Side-chain replacements in a nanobody designed against D-aminoacyl-tRNA deacylase

Target, D-aminoacyl-tRNA deacylase from Streptococcus agalactiae serotype III: MKIIIQRVNQASVSIEDDVVGSIEKGLVLLVGIAPEDTTEDIAYAVRKITSMRIFSDDEGKMNLSIQDIKGSVLSISQFTLFADTKKGNRPAFTGAADPVKANQFYDIFNQELANHVSVETGQFGADMQVSLINDGPVTIVLDTKNK

Starting nanobody: EVQLLESGGGLVQPGGSLRLSCAASGFTFSRYGMSWVRQAPGKGPEWVSGIFYDGSITYYADSVQGRFTISRDNSKNTLYLQMNSLRAEDTAVYYCARFVKRVADSGLSRLGLESRGQGTLVTVSS

Computed backbone of the complex, before any changes:
């Protein structure tokens, strides 16, 4: 799995004028599923995201997890994270899982994550507009193949 | 109000073909991903095929891969399923479904799917 993690004060996802997911303080996740991913990759990603200390404590140090602050996650399926940009100006996405696996594993990931924190989602295969205010900024790339 | 109306089902012999249609209204069809799901007698719902909002990506359950083709016409707000080389196991009520936000443990909600129509019956029998 490859996940882009952005710390936010506020985020939402809309389809045209309809907001279909919204959070305040927490994390936006852009989630990409690889062909060789397993439930072990999901378990690793959930554990790292829920325990990562990237929120500030009273002294301004990043000592708090999303669970400590009772934050929320906005999870967005993003197969384009596997873009191959080495050849020409048109990206290839051959490193992503097929859409059947991508949708199944994305759903399992969101269900497992929801056992620990509040989770909002977009809609798979929809024309989405994601709005966010990155707090920091703080952006982290989580790759379950590079532990 | 969201409406999905399935049609094109019928009785067909094994090896035959059918084309299902789904007329959509009450939402901006061209912005949403769509799927076909089916329910055989005495069984739970089964996801069959899906398509992205612009038709750029199509995907299929293993049981129908290579025999079924999903497509859409956004100018007509219509979803299609071309079914070739039909088998007795394909006998089911077929439903048009929209991708929506879902938080649930089972059924179509695990895939973020919502069906709204009565479905169309496909019977494959010799």
């Amino acid at each position: 799995m490859k996940i882009i993690i952005q710390r936010v004060n506020q985020a939402s996802v809309s389809i045209e004028d309809d907001v279909v997911g919204s959070i305040e303080k927490g994390l936006v996740l852009l989630v990409g599923i690889a062909p060789e991913d397993t439930t072990e990759d999901i378990a690793y990603a959930v554990r790292k995201i829920t325990s990562m200390r990237i929120f500030s404590d009273d002294e301004g140090k990043m000592n708090l997890s999303i669970q400590d602050i009772k934050g929320s996650v906005l999870s967005i399926s993003q197969f384009t994270l596997f873009a191959d940009t080495k050849k020409g100006n048109r990206p290839a996405f051959t490193g992503a899982a097929d859409p059947v696996k991508a949708n199944q594993f994305y759903d399992i990931f969101n269900q497992e994550l929801a056992n620990h924190v509040s989770v909002e989602t977009g809609q798979f295969g929809a024309d989405m507009q994601v709005s966010l205010i990155n707090d920091g900024p703080v952006t982290i790339v989580l790759d379950t193949k590079n532990k | 109000e969201v409406q999905l109306l399935e049609s094109g089902g019928g009785l067909v012999q094994p090896g035959g073909s059918l084309r299902l249609s789904c007329a959509a209204s009450g939402f901006t069809f061209s912005r949403y991903g769509m799927s076909w799901v089916r329910q055989a007698p005495g069984k739970g719902p089964e996801w069959v095929s899906g398509i992205f909002y612009d038709g750029s990506i199509t995907y299929y359950a293993d049981s129908v891969q290579g025999r079924f083709t999903i497509s859409r016409d956004n100018s007509k707000n219509t979803l299609y399923l071309q079914m070739n080389s039909l088998r007795a196991e394909d006998t089911a009520v077929y439903y048009c479904a929209r991708f929506v936000k879902r938080v649930a443990d089972s059924g179509l909600s695990r895939l973020g799917l919502e069906s709204r129509g009565q479905g169309t019956l496909v019977t494959v029998s010799s």

The target site combines a largely nonpolar patch (Phe79, Pro99, Val100), a loop running from Gly122 to Asp127, the Ile15–Glu16 pair, and polar helix residues including Asn103, Gln104 and Asp107. Numbering is sequential along each chain and follows no antibody scheme. All structures and binding effects described here are computed, not measured.

The first candidate, G33M, replaces a CDR1 glycine that only grazes target Gly125 and Ala126. In the prediction, it appears to improve binding greatly, and it is carried forward. Met33 rests against target Pro99 and Gly125, and binder Trp47 and Phe99 also reach that proline. Filling empty space with a nonpolar side chain probably outweighs the losses, which include binder Tyr53's backbone hydrogen bond to target Gly125.

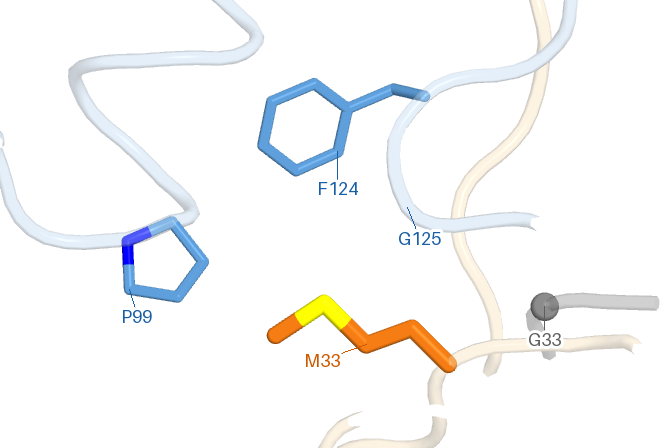
G33M with target Pro99, Phe124 and Gly125, showing the old side chain in gray, the new one in orange and target residues in blue. Only one of the repeated predictions is pictured each time, with dashes for its possible hydrogen bonds; the discussion ignores those that don't recur across predictions.

G112V replaces a CDR3 glycine in marginal contact with target Asn103. The variant shows far poorer predicted binding than the best design so far and is dropped. It cannot be placed reliably on the target, but the loop may need glycine's small size or backbone freedom.

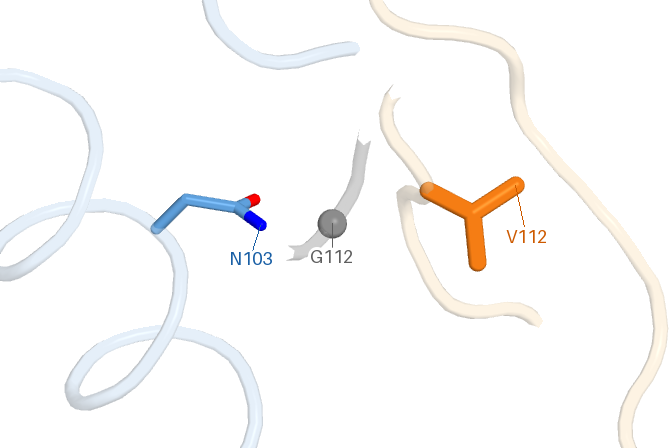
G112V with target Asn103.

F52L alters a CDR2 residue lying against target Phe79 and Gly125. Predicted binding with F52L improves, and the replacement is kept. Leu52 holds on to target Phe79 but leaves Gly125, and binder Val103 loses its contacts with target Gln104 and Asp107. These losses do not explain the gain, though a smaller side chain may fit better alongside binder Met33.

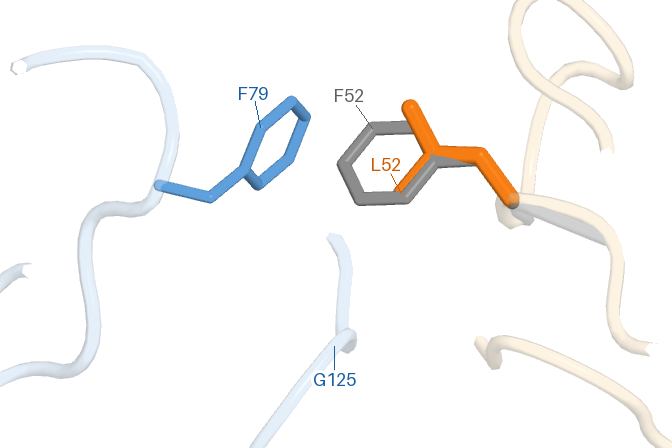
F52L with target Phe79 and Gly125.

I57M changes a CDR2 residue that touches target Phe79 and Phe93. Per the model, it probably does not alter affinity, so Ile57 stays. Methionine meets the same rings, suggesting a comparable nonpolar fit. Elsewhere, binder Val103 regains its helix contacts while binder Lys101 loses hydrogen bonds to the target backbone.

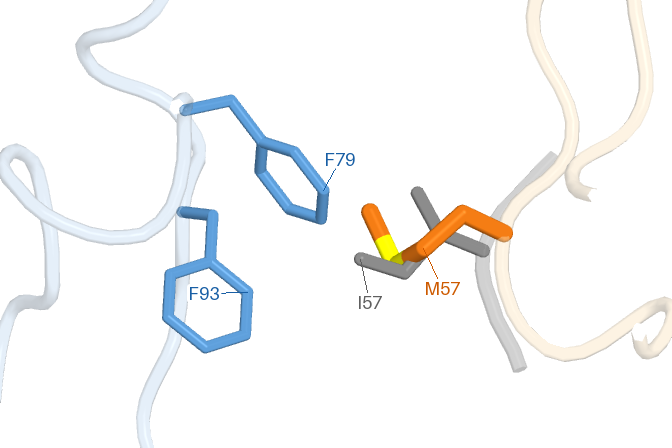
I57M with target Phe79 and Phe93.

F99G removes a CDR3 ring that sits against target Pro99, Asn103 and Phe124, at a position whose backbone hydrogen-bonds to target Gln123. The modeling suggests that F99G loosens binding greatly versus the best design so far, and it is discarded. No dependable binding arrangement emerges, probably because the ring supplies central nonpolar packing.

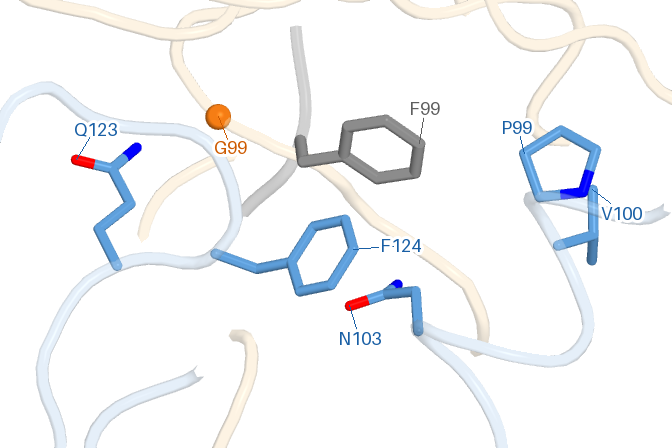
F99G with target Pro99, Val100, Asn103, Gln123 and Phe124.

R31Y replaces a CDR1 arginine that touches target Ile15 and Asp127, forming a salt bridge and a backbone hydrogen bond with the latter. It appears to improve predicted binding slightly and is carried forward. Tyr31 gives up the salt bridge, keeps the other contacts and adds target Glu16, while binder Val103 recovers its backbone hydrogen bond to target Asp107. The ring's broad surface may make up for the lost charge pair.

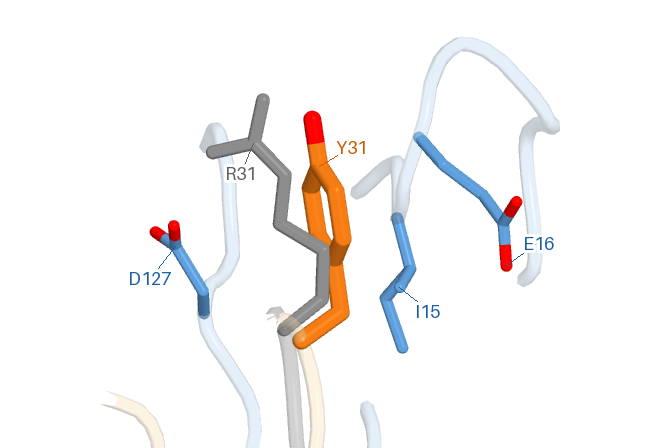
R31Y with target Ile15, Glu16 and Asp127.

M33F exchanges the CDR1 methionine resting on target Pro99 and Gly125. The variant shows essentially unchanged computed binding, and Met33 remains. Phenylalanine covers the same residues, although binder Leu52 loses touch with target Phe79. Either nonpolar side chain seems able to fill this space.

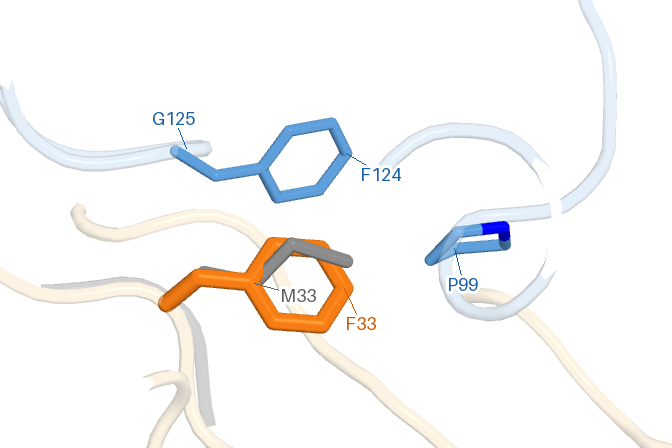
M33F with target Pro99, Phe124 and Gly125.

I57L returns to the CDR2 contact with target Phe79 and Phe93. Predicted binding with I57L holds, and the replacement is not adopted. Leucine reaches both rings, again suggesting tolerance of different aliphatic shapes. New contacts from binder Trp47 and Arg102 to target Asp98 and Gln111, respectively, bring no evident benefit.

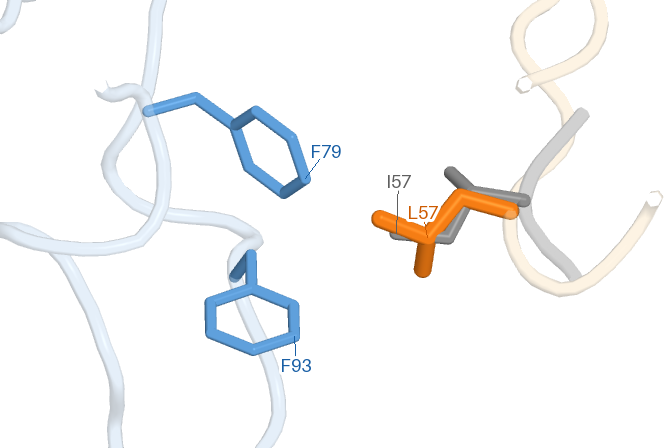
I57L with target Phe79 and Phe93.

K101Y replaces a CDR3 lysine that hydrogen-bonds to the backbone of target Thr121. Per the model, it probably lowers affinity, so Lys101 stays. Tyrosine loses that bond and leans on target Gln123. Despite gains elsewhere, the backbone hydrogen bonds from binder Phe99 to target Gln123 and from binder Val103 to target Asp107 disappear, suggesting that the ring displaces CDR3.

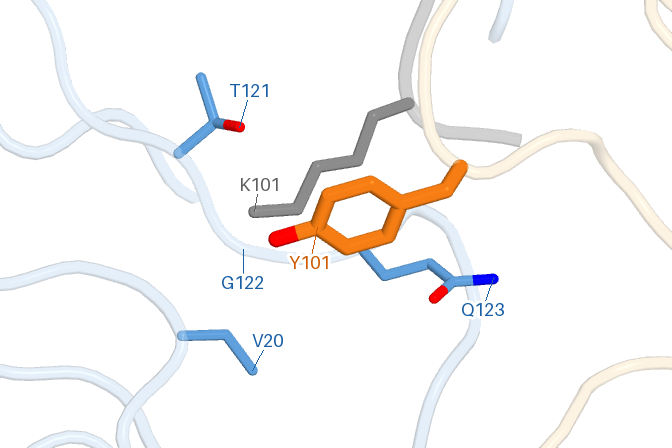
K101Y with target Val20, Thr121, Gly122 and Gln123.

R102L changes a CDR3 arginine that just brushes target Asp107 and Gln111. The modeled complex suggests looser binding than in the best design so far, and the candidate is dropped. Leucine finds no lasting target contact, and binder Val103 disengages from target Asp107. Positive charge near that aspartate may help even without close contact.

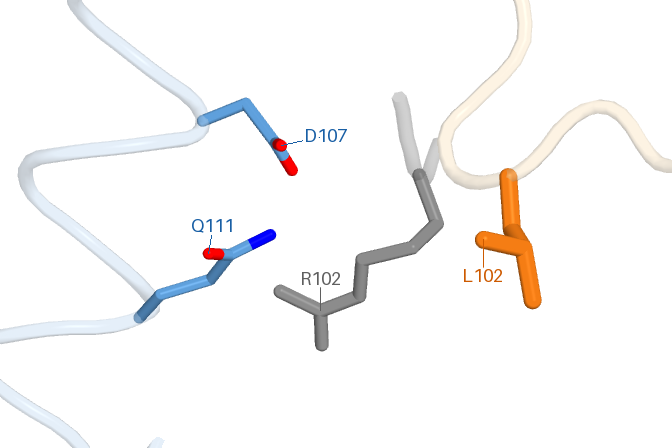
R102L with target Asp107 and Gln111.

F99V puts a small branched side chain in place of the CDR3 ring that meets target Pro99, Asn103 and Phe124. It appears to impair predicted binding severely and is discarded. The valine keeps the backbone hydrogen bond to target Gln123 but none of the ring's packing, and binder Val103 lets go of target Asp107. Valine is probably too short to span this surface.

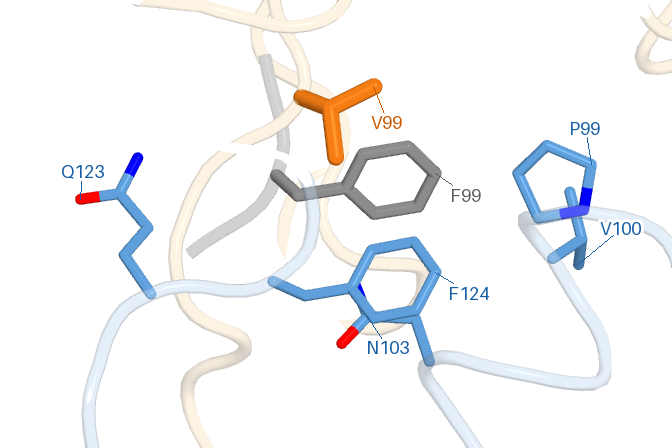
F99V with target Pro99, Val100, Asn103, Gln123 and Phe124.

T28N alters a CDR1 threonine that touches and hydrogen-bonds to target Glu16. The variant shows about the same predicted binding, so Thr28 remains. Asparagine reproduces both interactions, suggesting that either small hydrogen-bond donor suits the carboxylate.

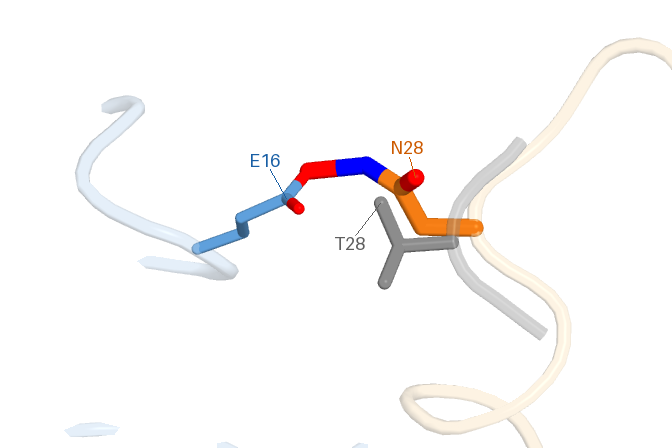
T28N with target Glu16.

K101Q substitutes a neutral amide for the CDR3 lysine bonded to the backbone of target Thr121. Computed binding with K101Q worsens, and lysine is retained. Gln101 hydrogen-bonds to the backbones of target Thr121 and Gly122 and lies against Gly122 and Gln123, so the contacts do not explain the decline. Both glutamine and tyrosine remove a positive charge, which may be what matters here.

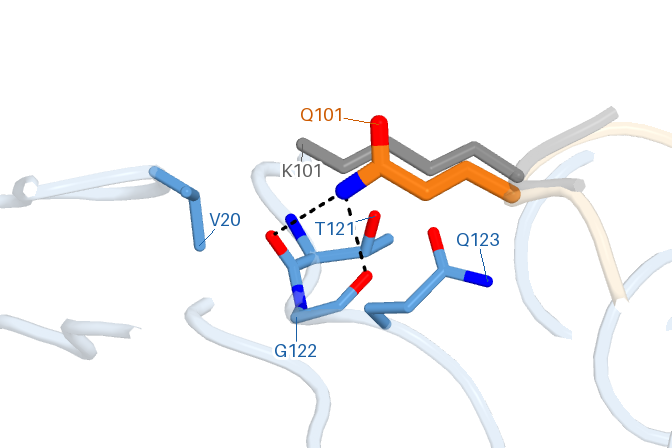
K101Q with target Val20, Thr121, Gly122 and Gln123.

R110L replaces a CDR3 arginine whose backbone hydrogen-bonds to target Gln104. Per the model, it probably leaves affinity unaltered, and it is not adopted. Leu110 has no persistent target contact, but binder Val100 and Lys101 gain backbone hydrogen bonds to target Gln123, which may compensate.

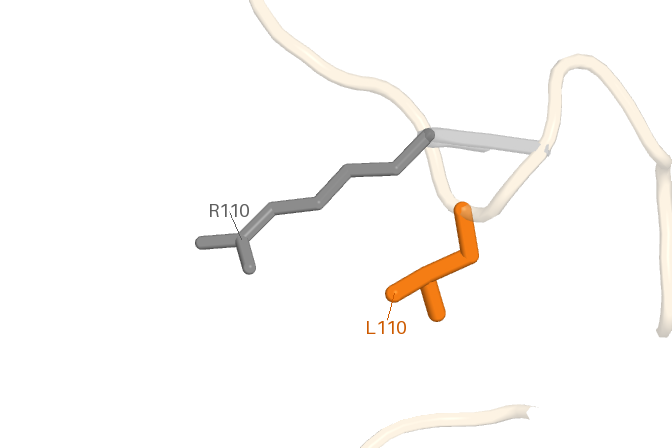
R110L, with no target residue near enough to draw.

F99Y adds a hydroxyl to the CDR3 ring lying against target Pro99, Asn103 and Phe124. The modeled complex suggests that this loosens binding versus the best design so far, so phenylalanine stays. Tyrosine preserves the position's contacts, but binder Val103 loses its hold on target Asp107. The hydroxyl may be costly to bury or may nudge the loop aside.

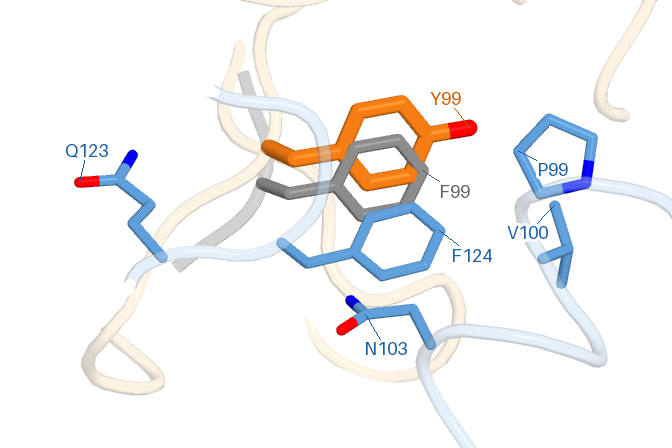
F99Y with target Pro99, Val100, Asn103, Gln123 and Phe124.

V103K changes a CDR3 valine that touches target Gln104 and Asp107 and makes a backbone hydrogen bond to the latter. It appears to have no appreciable effect on predicted binding and is not kept. Lys103 makes no stable target contact, while binder Phe99 and Lys101 gain packing against target Val100 and Thr121, respectively. Lost Val103 contacts alone are therefore unlikely to explain the earlier declines.

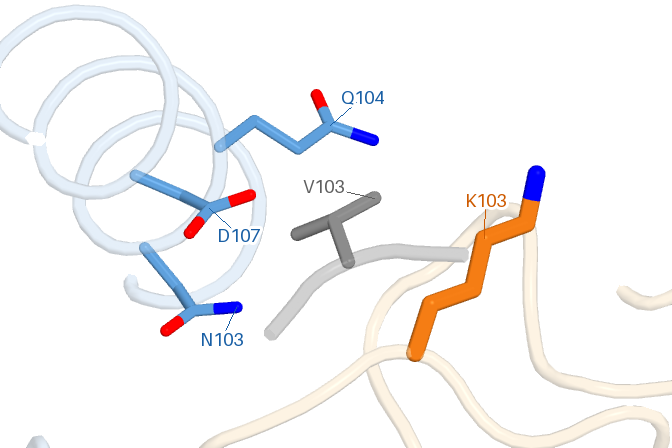
V103K with target Asn103, Gln104 and Asp107.

The best design overall carries R31Y/G33M/F52L. It is predicted to bind far better than the starting nanobody, with moderate confidence in the modeled interface.

Final nanobody: EVQLLESGGGLVQPGGSLRLSCAASGFTFSYYMMSWVRQAPGKGPEWVSGILYDGSITYYADSVQGRFTISRDNSKNTLYLQMNSLRAEDTAVYYCARFVKRVADSGLSRLGLESRGQGTLVTVSS

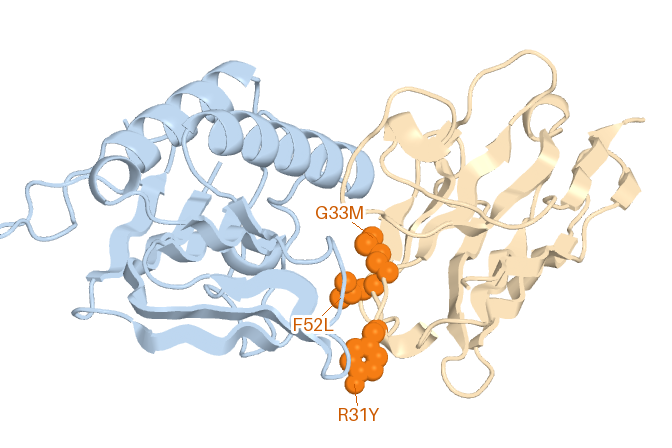
The final complex, with the target in pale blue, the binder in pale orange and the R31Y/G33M/F52L side chains as orange spheres.

For this target, the predictions favor well-fitted nonpolar side chains over its Pro99, Phe124 and Gly125. Binder position 99 does best with phenylalanine, and position 33 with a substantial side chain such as methionine or phenylalanine. Against target Phe79, leucine is preferred to phenylalanine at binder position 52, while position 57 accepts isoleucine, leucine or methionine.

Around that core, the predictions favor lysine at binder position 101, arginine at 102 and, slightly, tyrosine over arginine at 31. Threonine and asparagine serve equally at 28, and positions 103 and 110 tolerate the replacements tried. The changes they advise against are shrinking or hydroxylating the ring at 99, removing the positive charge at 101 or 102, and putting valine in place of the glycine at 112.